Nanobody mutations against a Bacillota acyl carrier protein

Target, an acyl carrier protein from Bacillota: MNFEKIKQIMVDTLSCDEEKITLDASIADDLSIDSLDAVELVMALEEAFDIKIPDEELTNMETVKDIVDCVEKYQG

Starting nanobody (VHH): QVQLQESGGGLVQAGGSLRLSCAASGNPELTRVMGWYRQAPGKEREFVAAISVGGLIFYADSVKGRFTISRDNAKNTVYLQMNSLKPEDTAVYYCASYSRSYWGQGTQVTVSS

Computed backbone of the complex, before any changes:
Amino acid sequence: MNFEKIKQIMVDTLSCDEEKITLDASIADDLSIDSLDAVELVMALEEAFDIKIPDEELTNMETVKDIVDCVEKYQG
Amino acid sequence: QVQLQESGGGLVQAGGSLRLSCAASGNPELTRVMGWYRQAPGKEREFVAAISVGGLIFYADSVKGRFTISRDNAKNTVYLQMNSLKPEDTAVYYCASYSRSYWGQGTQVTVSS
Repeated sequence: MNFEKIKQIMVDTLSCDEEKITLDASIADDLSIDSLDAVELVMALEEAFDIKIPDEELTNMETVKDIVDCVEKYQG
Repeated sequence: QVQLQESGGGLVQAGGSLRLSCAASGNPELTRVMGWYRQAPGKEREFVAAISVGGLIFYADSVKGRFTISRDNAKNTVYLQMNSLKPEDTAVYYCASYSRSYWGQGTQVTVSS
């Protein structure tokens, strides 16, 4: 459920290559997402899911699965 | 289109402080996240800090606890308060926005020992 929505947000926000977005993909290494991009992505996720993600969670986001788990953690 | 204008750089003694500003003009949708990068001579440009319009903040480990990023959304201006400055903080500091598509001209920060 959330993975497909999160993938679409990543494509729309960061112009990521959709076919590279897999649960085990590394945000930095496989998707080339820089720290400023990560802040943009988290802002877009907060808006799309109507949630608030604490700043410290950004340091824990290494893979796409980590992003999905984070969104689900704060979704309730 | 976006224009970014940095100011506030200069020469300061180690342990001192400086406050940088980055005023953004143009399309506000492209400045909802803004950040600072820096580049020392002979080194690659590196991330320093970023902030969103909603107040989401992220710092590089090397500056965490010493630098504070903030923004005034009414002025579309981002600030970097740099405390406890070290000689290794010497660099040209650049403001960036929109996935690093827009850059300011840079402002020199020199920290003398």

The site was a mostly helical surface of the target, where the hydrophobic L36, V39, V42, M43 and L58 lay among the acidic D34, D37, E40, E47 and D55. The nanobody met it with all three CDRs and the framework residues Y37 and F47. Numbering is sequential along each chain, and all mutations are in the nanobody. Every structure and binding change here came from structure prediction, not from measurement.

Mutant 1. I57->E changed a CDR2 residue that only grazed target D55. Predicted binding was weaker, and no reliable pose emerged. A carboxylate next to that aspartate may have been repelled.

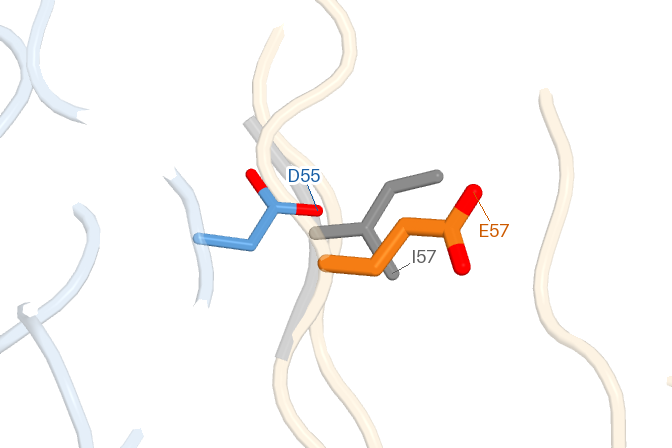
I57->E beside target D55, with the old side chain gray, the new one orange and target residues blue. The close-ups each come from a single predicted structure, whose polar contacts are dashed; only those that persist from model to model count as bonds in the text.

Mutant 2. R32->M replaced a CDR1 arginine that lay against target M43 and formed a salt bridge with target E47. Predicted affinity fell sharply, leaving the pose uncertain. Methionine is long and flexible but uncharged, so the loss of the salt bridge was the likely cause.

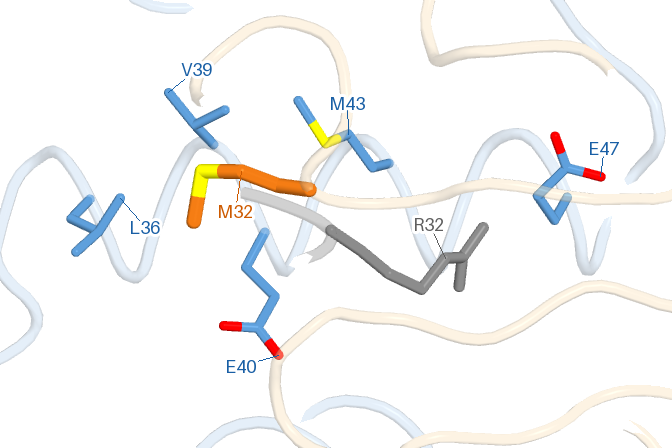
R32->M near target M43 and E47.

Mutant 3. L56->I + R100->T altered the CDR2 leucine resting on target V39, V42, D55 and L58, and the CDR3 arginine that paired with target D34 and D37. The predicted effect was strongly negative, with no dependable placement of the nanobody. Either the earlier branching of isoleucine or the lost charge could have been responsible.

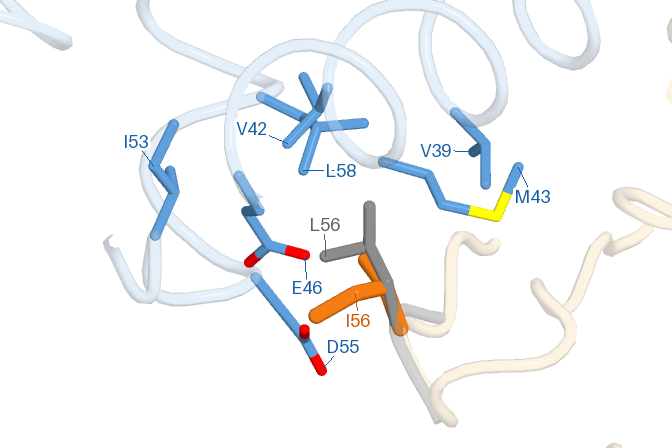
L56->I overlaid on the earlier pose, with target V39, V42, D55 and L58.

Mutant 4. V33->F enlarged a CDR1 residue nestled among target L36, V39, E40 and M43. This was predicted to destabilize the complex severely, and the binding mode was unresolved. A space that suited valine probably could not hold an aromatic ring.

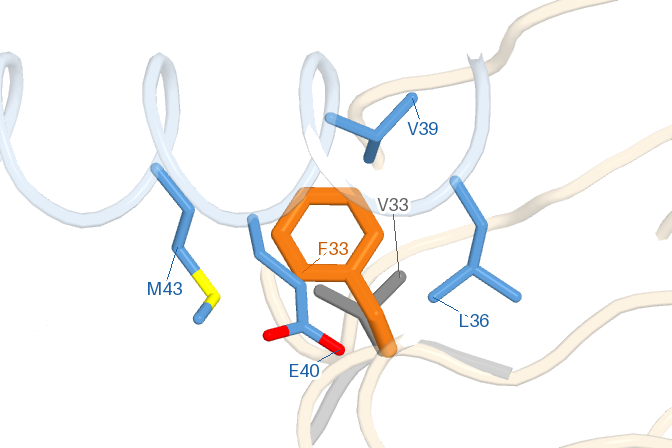
V33->F overlaid on the earlier pose, among target L36, V39, E40 and M43.

Mutant 5. R32->S + Y98->V replaced the arginine touching target M43 and E47, and a CDR3 tyrosine whose backbone hydrogen-bonded to target E40. Predicted binding was much weaker, without a trustworthy pose. Losing the salt bridge would fit mutant 2, although the valine's share could not be separated.

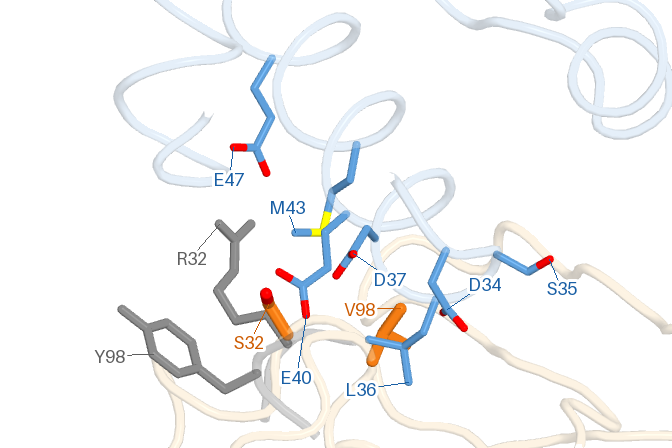
R32->S + Y98->V overlaid on the earlier pose, with target E40, M43 and E47.

Mutant 6. V33->G + S99->H changed the valine against target L36, V39, E40 and M43, and a CDR3 serine hydrogen-bonded to target D37 and E40. Predicted affinity dropped steeply, and no clear pose remained. Glycine may have left a cavity over the hydrophobic patch, but this pair alone could not show which mutation mattered.

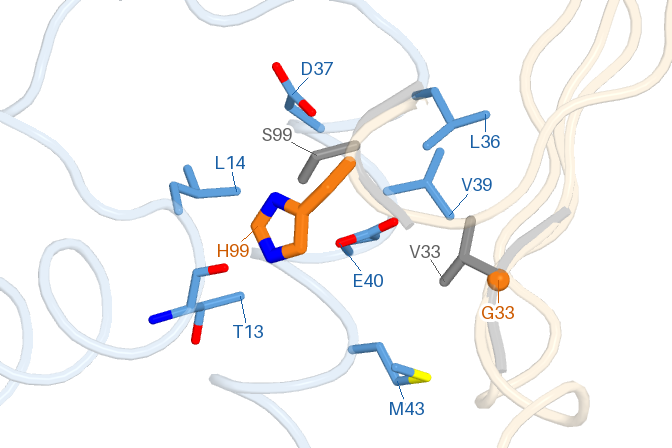
V33->G + S99->H overlaid on the earlier pose, with target L36, D37, V39, E40 and M43.

Mutant 7. L56->V + F58->I shrank two CDR2 residues, the leucine on target V39, V42, D55 and L58, and the phenylalanine on target S35, L58 and T59. The predicted effect was negative and the pose unreliable. Both replacements branch close to the backbone, and either might have fitted this surface poorly.

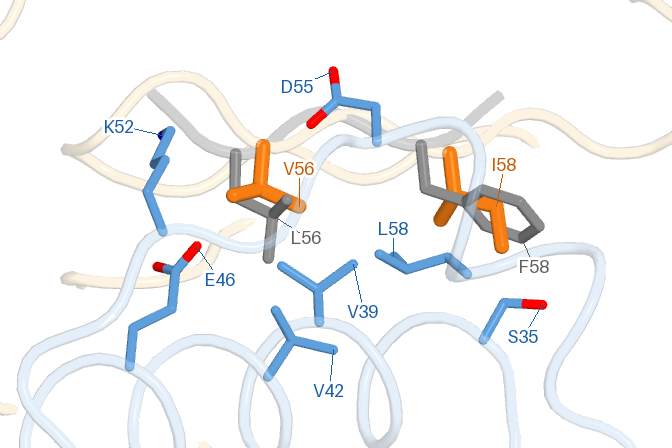
L56->V + F58->I near target S35, V39, V42, D55 and L58.

Mutant 8. S99->H, now alone, replaced the serine bonded to target D37 and E40. Predicted binding was stronger, and this became the running best. The histidine gave up target D37 but kept side-chain and backbone hydrogen bonds to target E40. It also packed against target T13, L14 and E40 and hydrogen-bonded to the backbone of target T13, while the backbone of nanobody I57 gained a bond to target D55. The ring's longer reach probably helped by widening the interface. The result also pointed to V33->G as the liability in mutant 6.

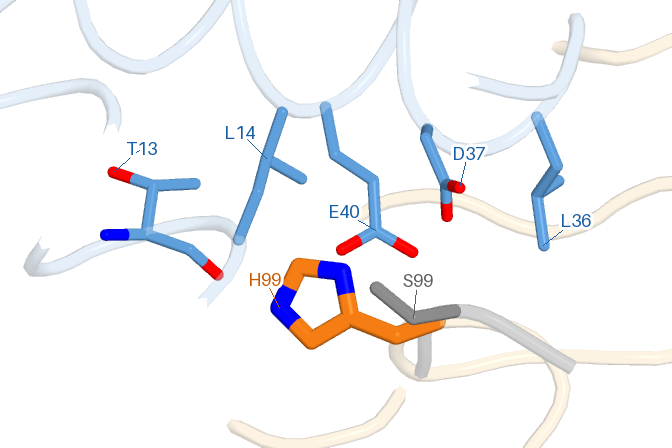
S99->H with target T13, L14, D37 and E40.

Mutant 9. H99->G removed the ring that contacted target T13, L14 and E40. Predicted affinity fell far below the running best, with no convincing pose. Glycine offers neither the side-chain hydrogen bonds of serine nor the reach of histidine, which likely explained the drop.

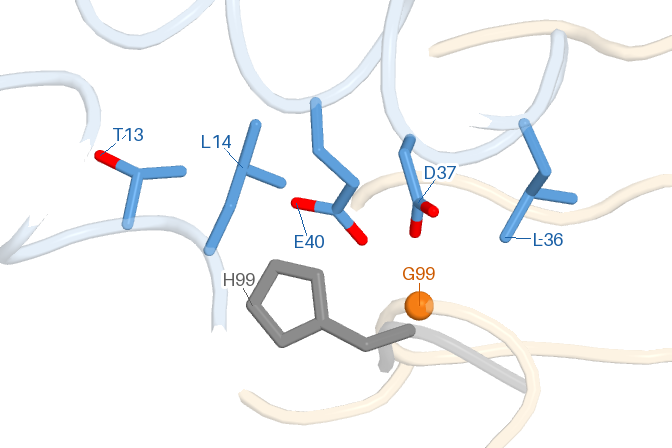
H99->G near target T13, L14 and E40.

Mutant 10. L56->N put an amide in place of the leucine on target V39, V42, D55 and L58. The complex was predicted to be greatly destabilized, and its geometry was uncertain. Asparagine is close to leucine in size, so its polarity against a largely hydrophobic patch was the probable problem.

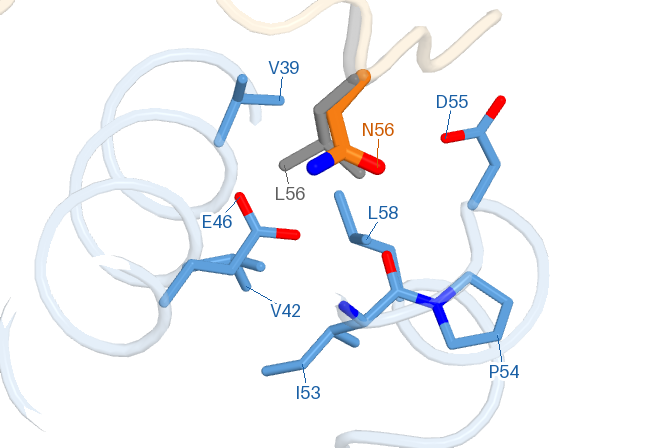
L56->N overlaid on the earlier pose, with target V39, V42, D55 and L58.

Mutant 11. V53->G removed a CDR2 side chain that merely brushed target M43. Predicted binding was nevertheless far weaker, with no settled pose. So light a contact did not explain the loss; the valine may have helped hold the loop's shape.

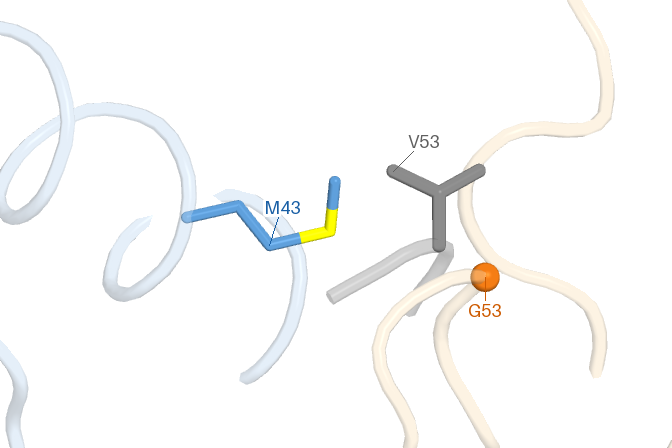
V53->G beside target M43.

Mutant 12. F58->G took away the ring, which in the running best rested on target S35 and L58. Predicted affinity fell. The glycine made only glancing contact with target V39 and L58, while nanobody F47 and A50 gained packing against target L36. Those gains apparently did not make up for the missing side chain.

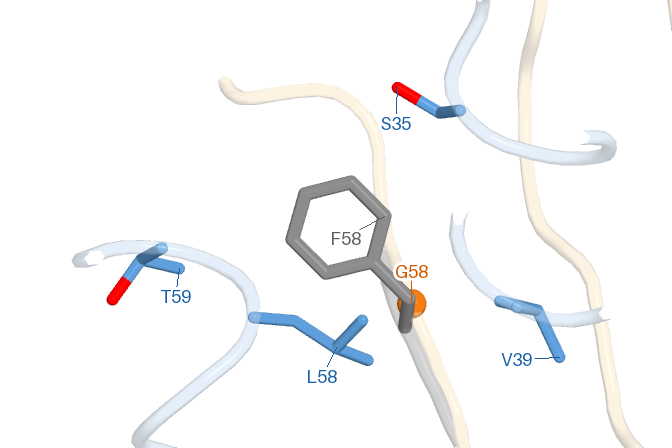
F58->G with target S35, V39, L58 and T59.

Mutant 13. L56->A shortened the leucine lying on target V39, V42, D55 and L58. The predicted effect was large and negative, and the nanobody could not be placed reliably. Together with mutant 10, this suggested that the position needed both hydrophobicity and length.

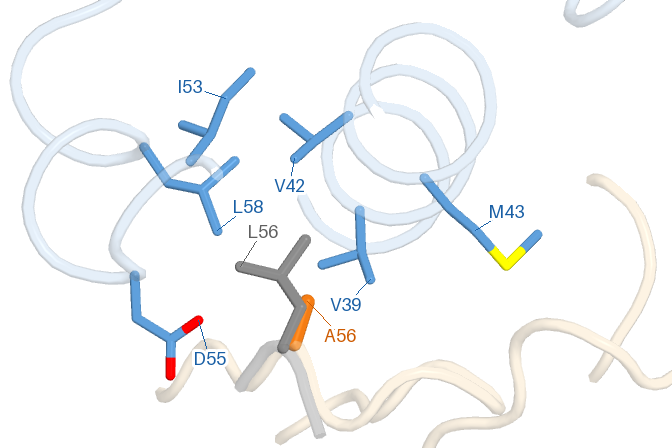
L56->A near target V39, V42, D55 and L58.

Mutant 14. S52->M lengthened a small CDR2 residue that sat against target M43. Predicted binding weakened greatly, leaving no credible pose. Although methionine suits a hydrophobic neighbor chemically, there was probably no room for it so close to the helix.

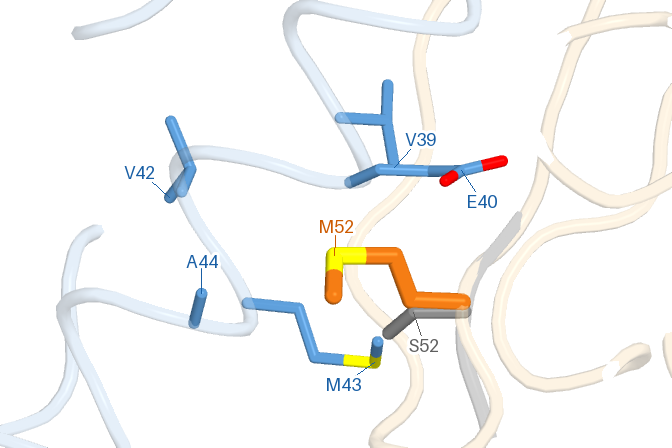
S52->M overlaid on the earlier pose, with target V39, V42 and M43.

Mutant 15. F58->W enlarged the ring touching target S35 and L58. This was predicted to destabilize the complex heavily, and the pose became doubtful. The indole likely exceeded the available space.

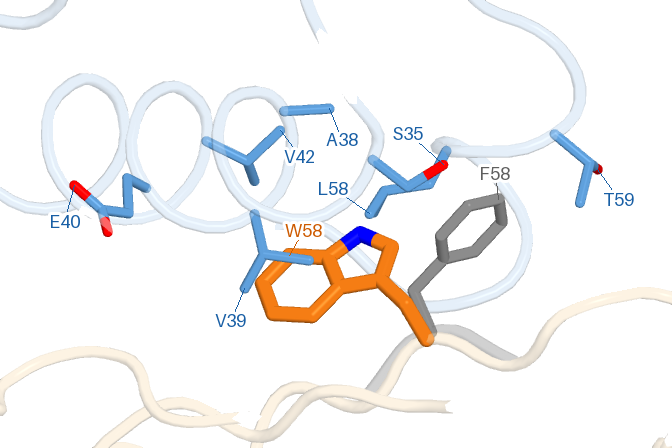
F58->W overlaid on the earlier pose, with target S35, V39, L58 and T59.

Mutant 16. S52->A + Y98->G trimmed the serine against target M43 and the tyrosine whose backbone bonded to target E40. Predicted affinity rose, and both mutations joined S99->H in the running best. A52 lightly touched target V39 and M43, G98 only skimmed target E40, and H99 lost its backbone bond to that glutamate. These sparser contacts did not explain the gain. Alanine may have suited its hydrophobic surroundings, or glycine may have relaxed CDR3, but neither was tested alone.

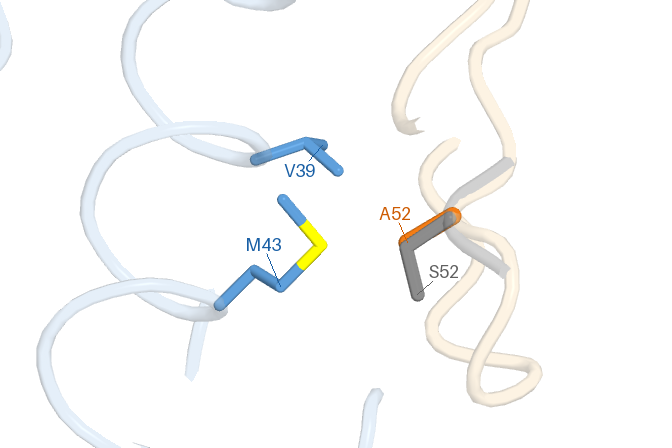
S52->A beside target V39 and M43.

Mutant 17. V33->F was tried on the new running best, where the valine still contacted target L36, V39, E40 and M43. Predicted binding was again much weaker, with no dependable pose. The mutations gained since mutant 4 had apparently opened no room for a ring.

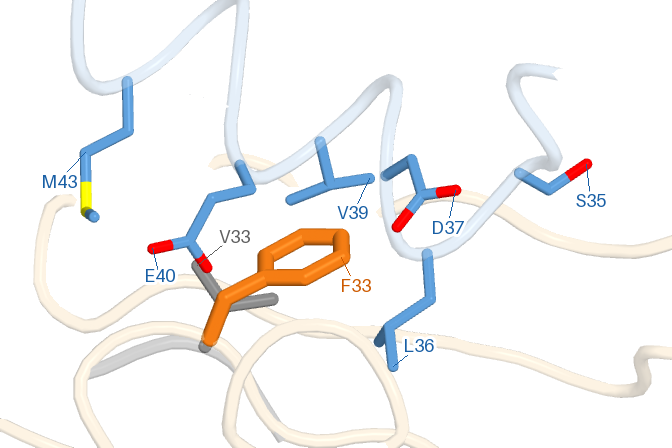
V33->F overlaid on the earlier pose, with target L36, V39, E40 and M43.

Mutant 18. A50->K replaced a CDR2 alanine packed against target V39. Predicted affinity fell steeply, and the binding mode was unclear. Despite the target's overall acidity, this spot faced a valine, so lysine probably brought both crowding and a buried charge.

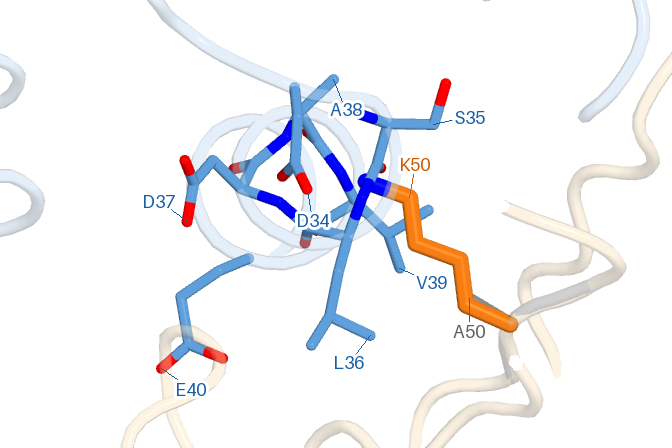
A50->K overlaid on the earlier pose, with target L36, V39 and E40.

Mutant 19. F58->L replaced the phenylalanine, which now touched target S35, L58 and T59. The mutation was predicted to stabilize the complex and was kept. The leucine retained target S35 and L58 and exchanged target T59 for V39. Given the results with glycine and tryptophan, a medium-sized hydrophobic side chain seemed to fit best. The isoleucine in mutant 7 came with a second mutation and could not be judged separately.

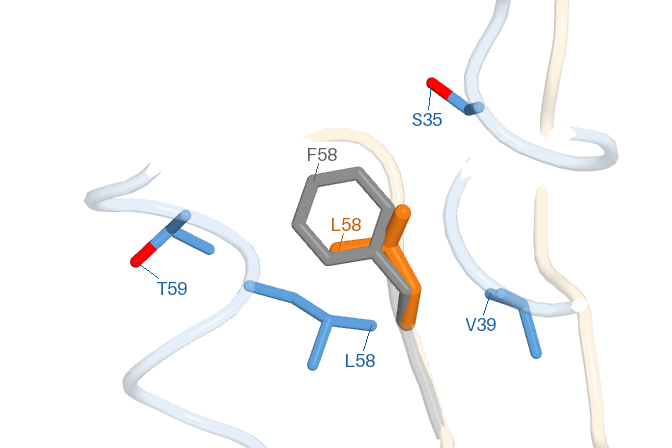
F58->L with target S35, V39, L58 and T59.

The best design overall was mutant 19, carrying S52->A + F58->L + Y98->G + S99->H. Its predicted binding was far stronger than that of the starting nanobody, although its modelled interface was only moderately confident.

Final nanobody: QVQLQESGGGLVQAGGSLRLSCAASGNPELTRVMGWYRQAPGKEREFVAAIAVGGLILYADSVKGRFTISRDNAKNTVYLQMNSLKPEDTAVYYCASGHRSYWGQGTQVTVSS

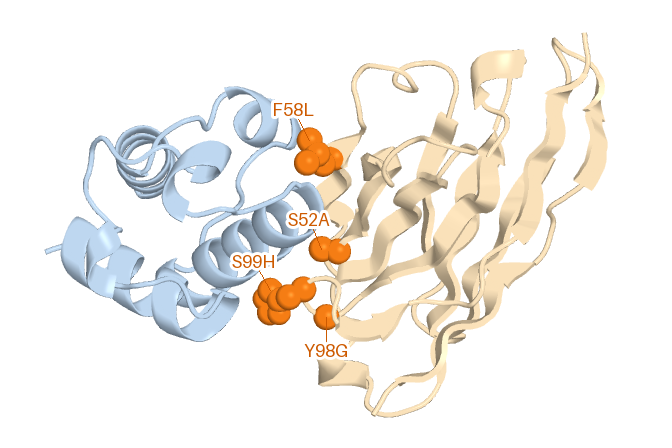
The final complex, with the target pale blue, the nanobody pale orange and side chains that differ from the start as orange spheres.

Against this target, the predictions favored a closely fitted hydrophobic center with positive charges at its edges. The center was nanobody V33, A50, L56 and L58, all touching target V39 and together covering target L36, V42, M43 and L58. Valine was preferred at nanobody position 33, leucine at 56 and 58, and small side chains at 50 and 52, with V53 retained. At the edges, nanobody R32 paired with target E47, and R100 with target D34 and D37, though R100 was never mutated alone. Nanobody Y37 hydrogen-bonded to target D34, and the I57 backbone to target D55. Histidine was favored at nanobody position 99, where its final contact was packing against target L14, and glycine at 98 was supported only together with A52.

In the nanobody, the predictions disfavored bulky residues at 33, 50 and 52, tryptophan at 58, a short or polar residue at 56, glutamate at 57, loss of the charge at 32, and glycine at 53, 58, 99 and probably 33.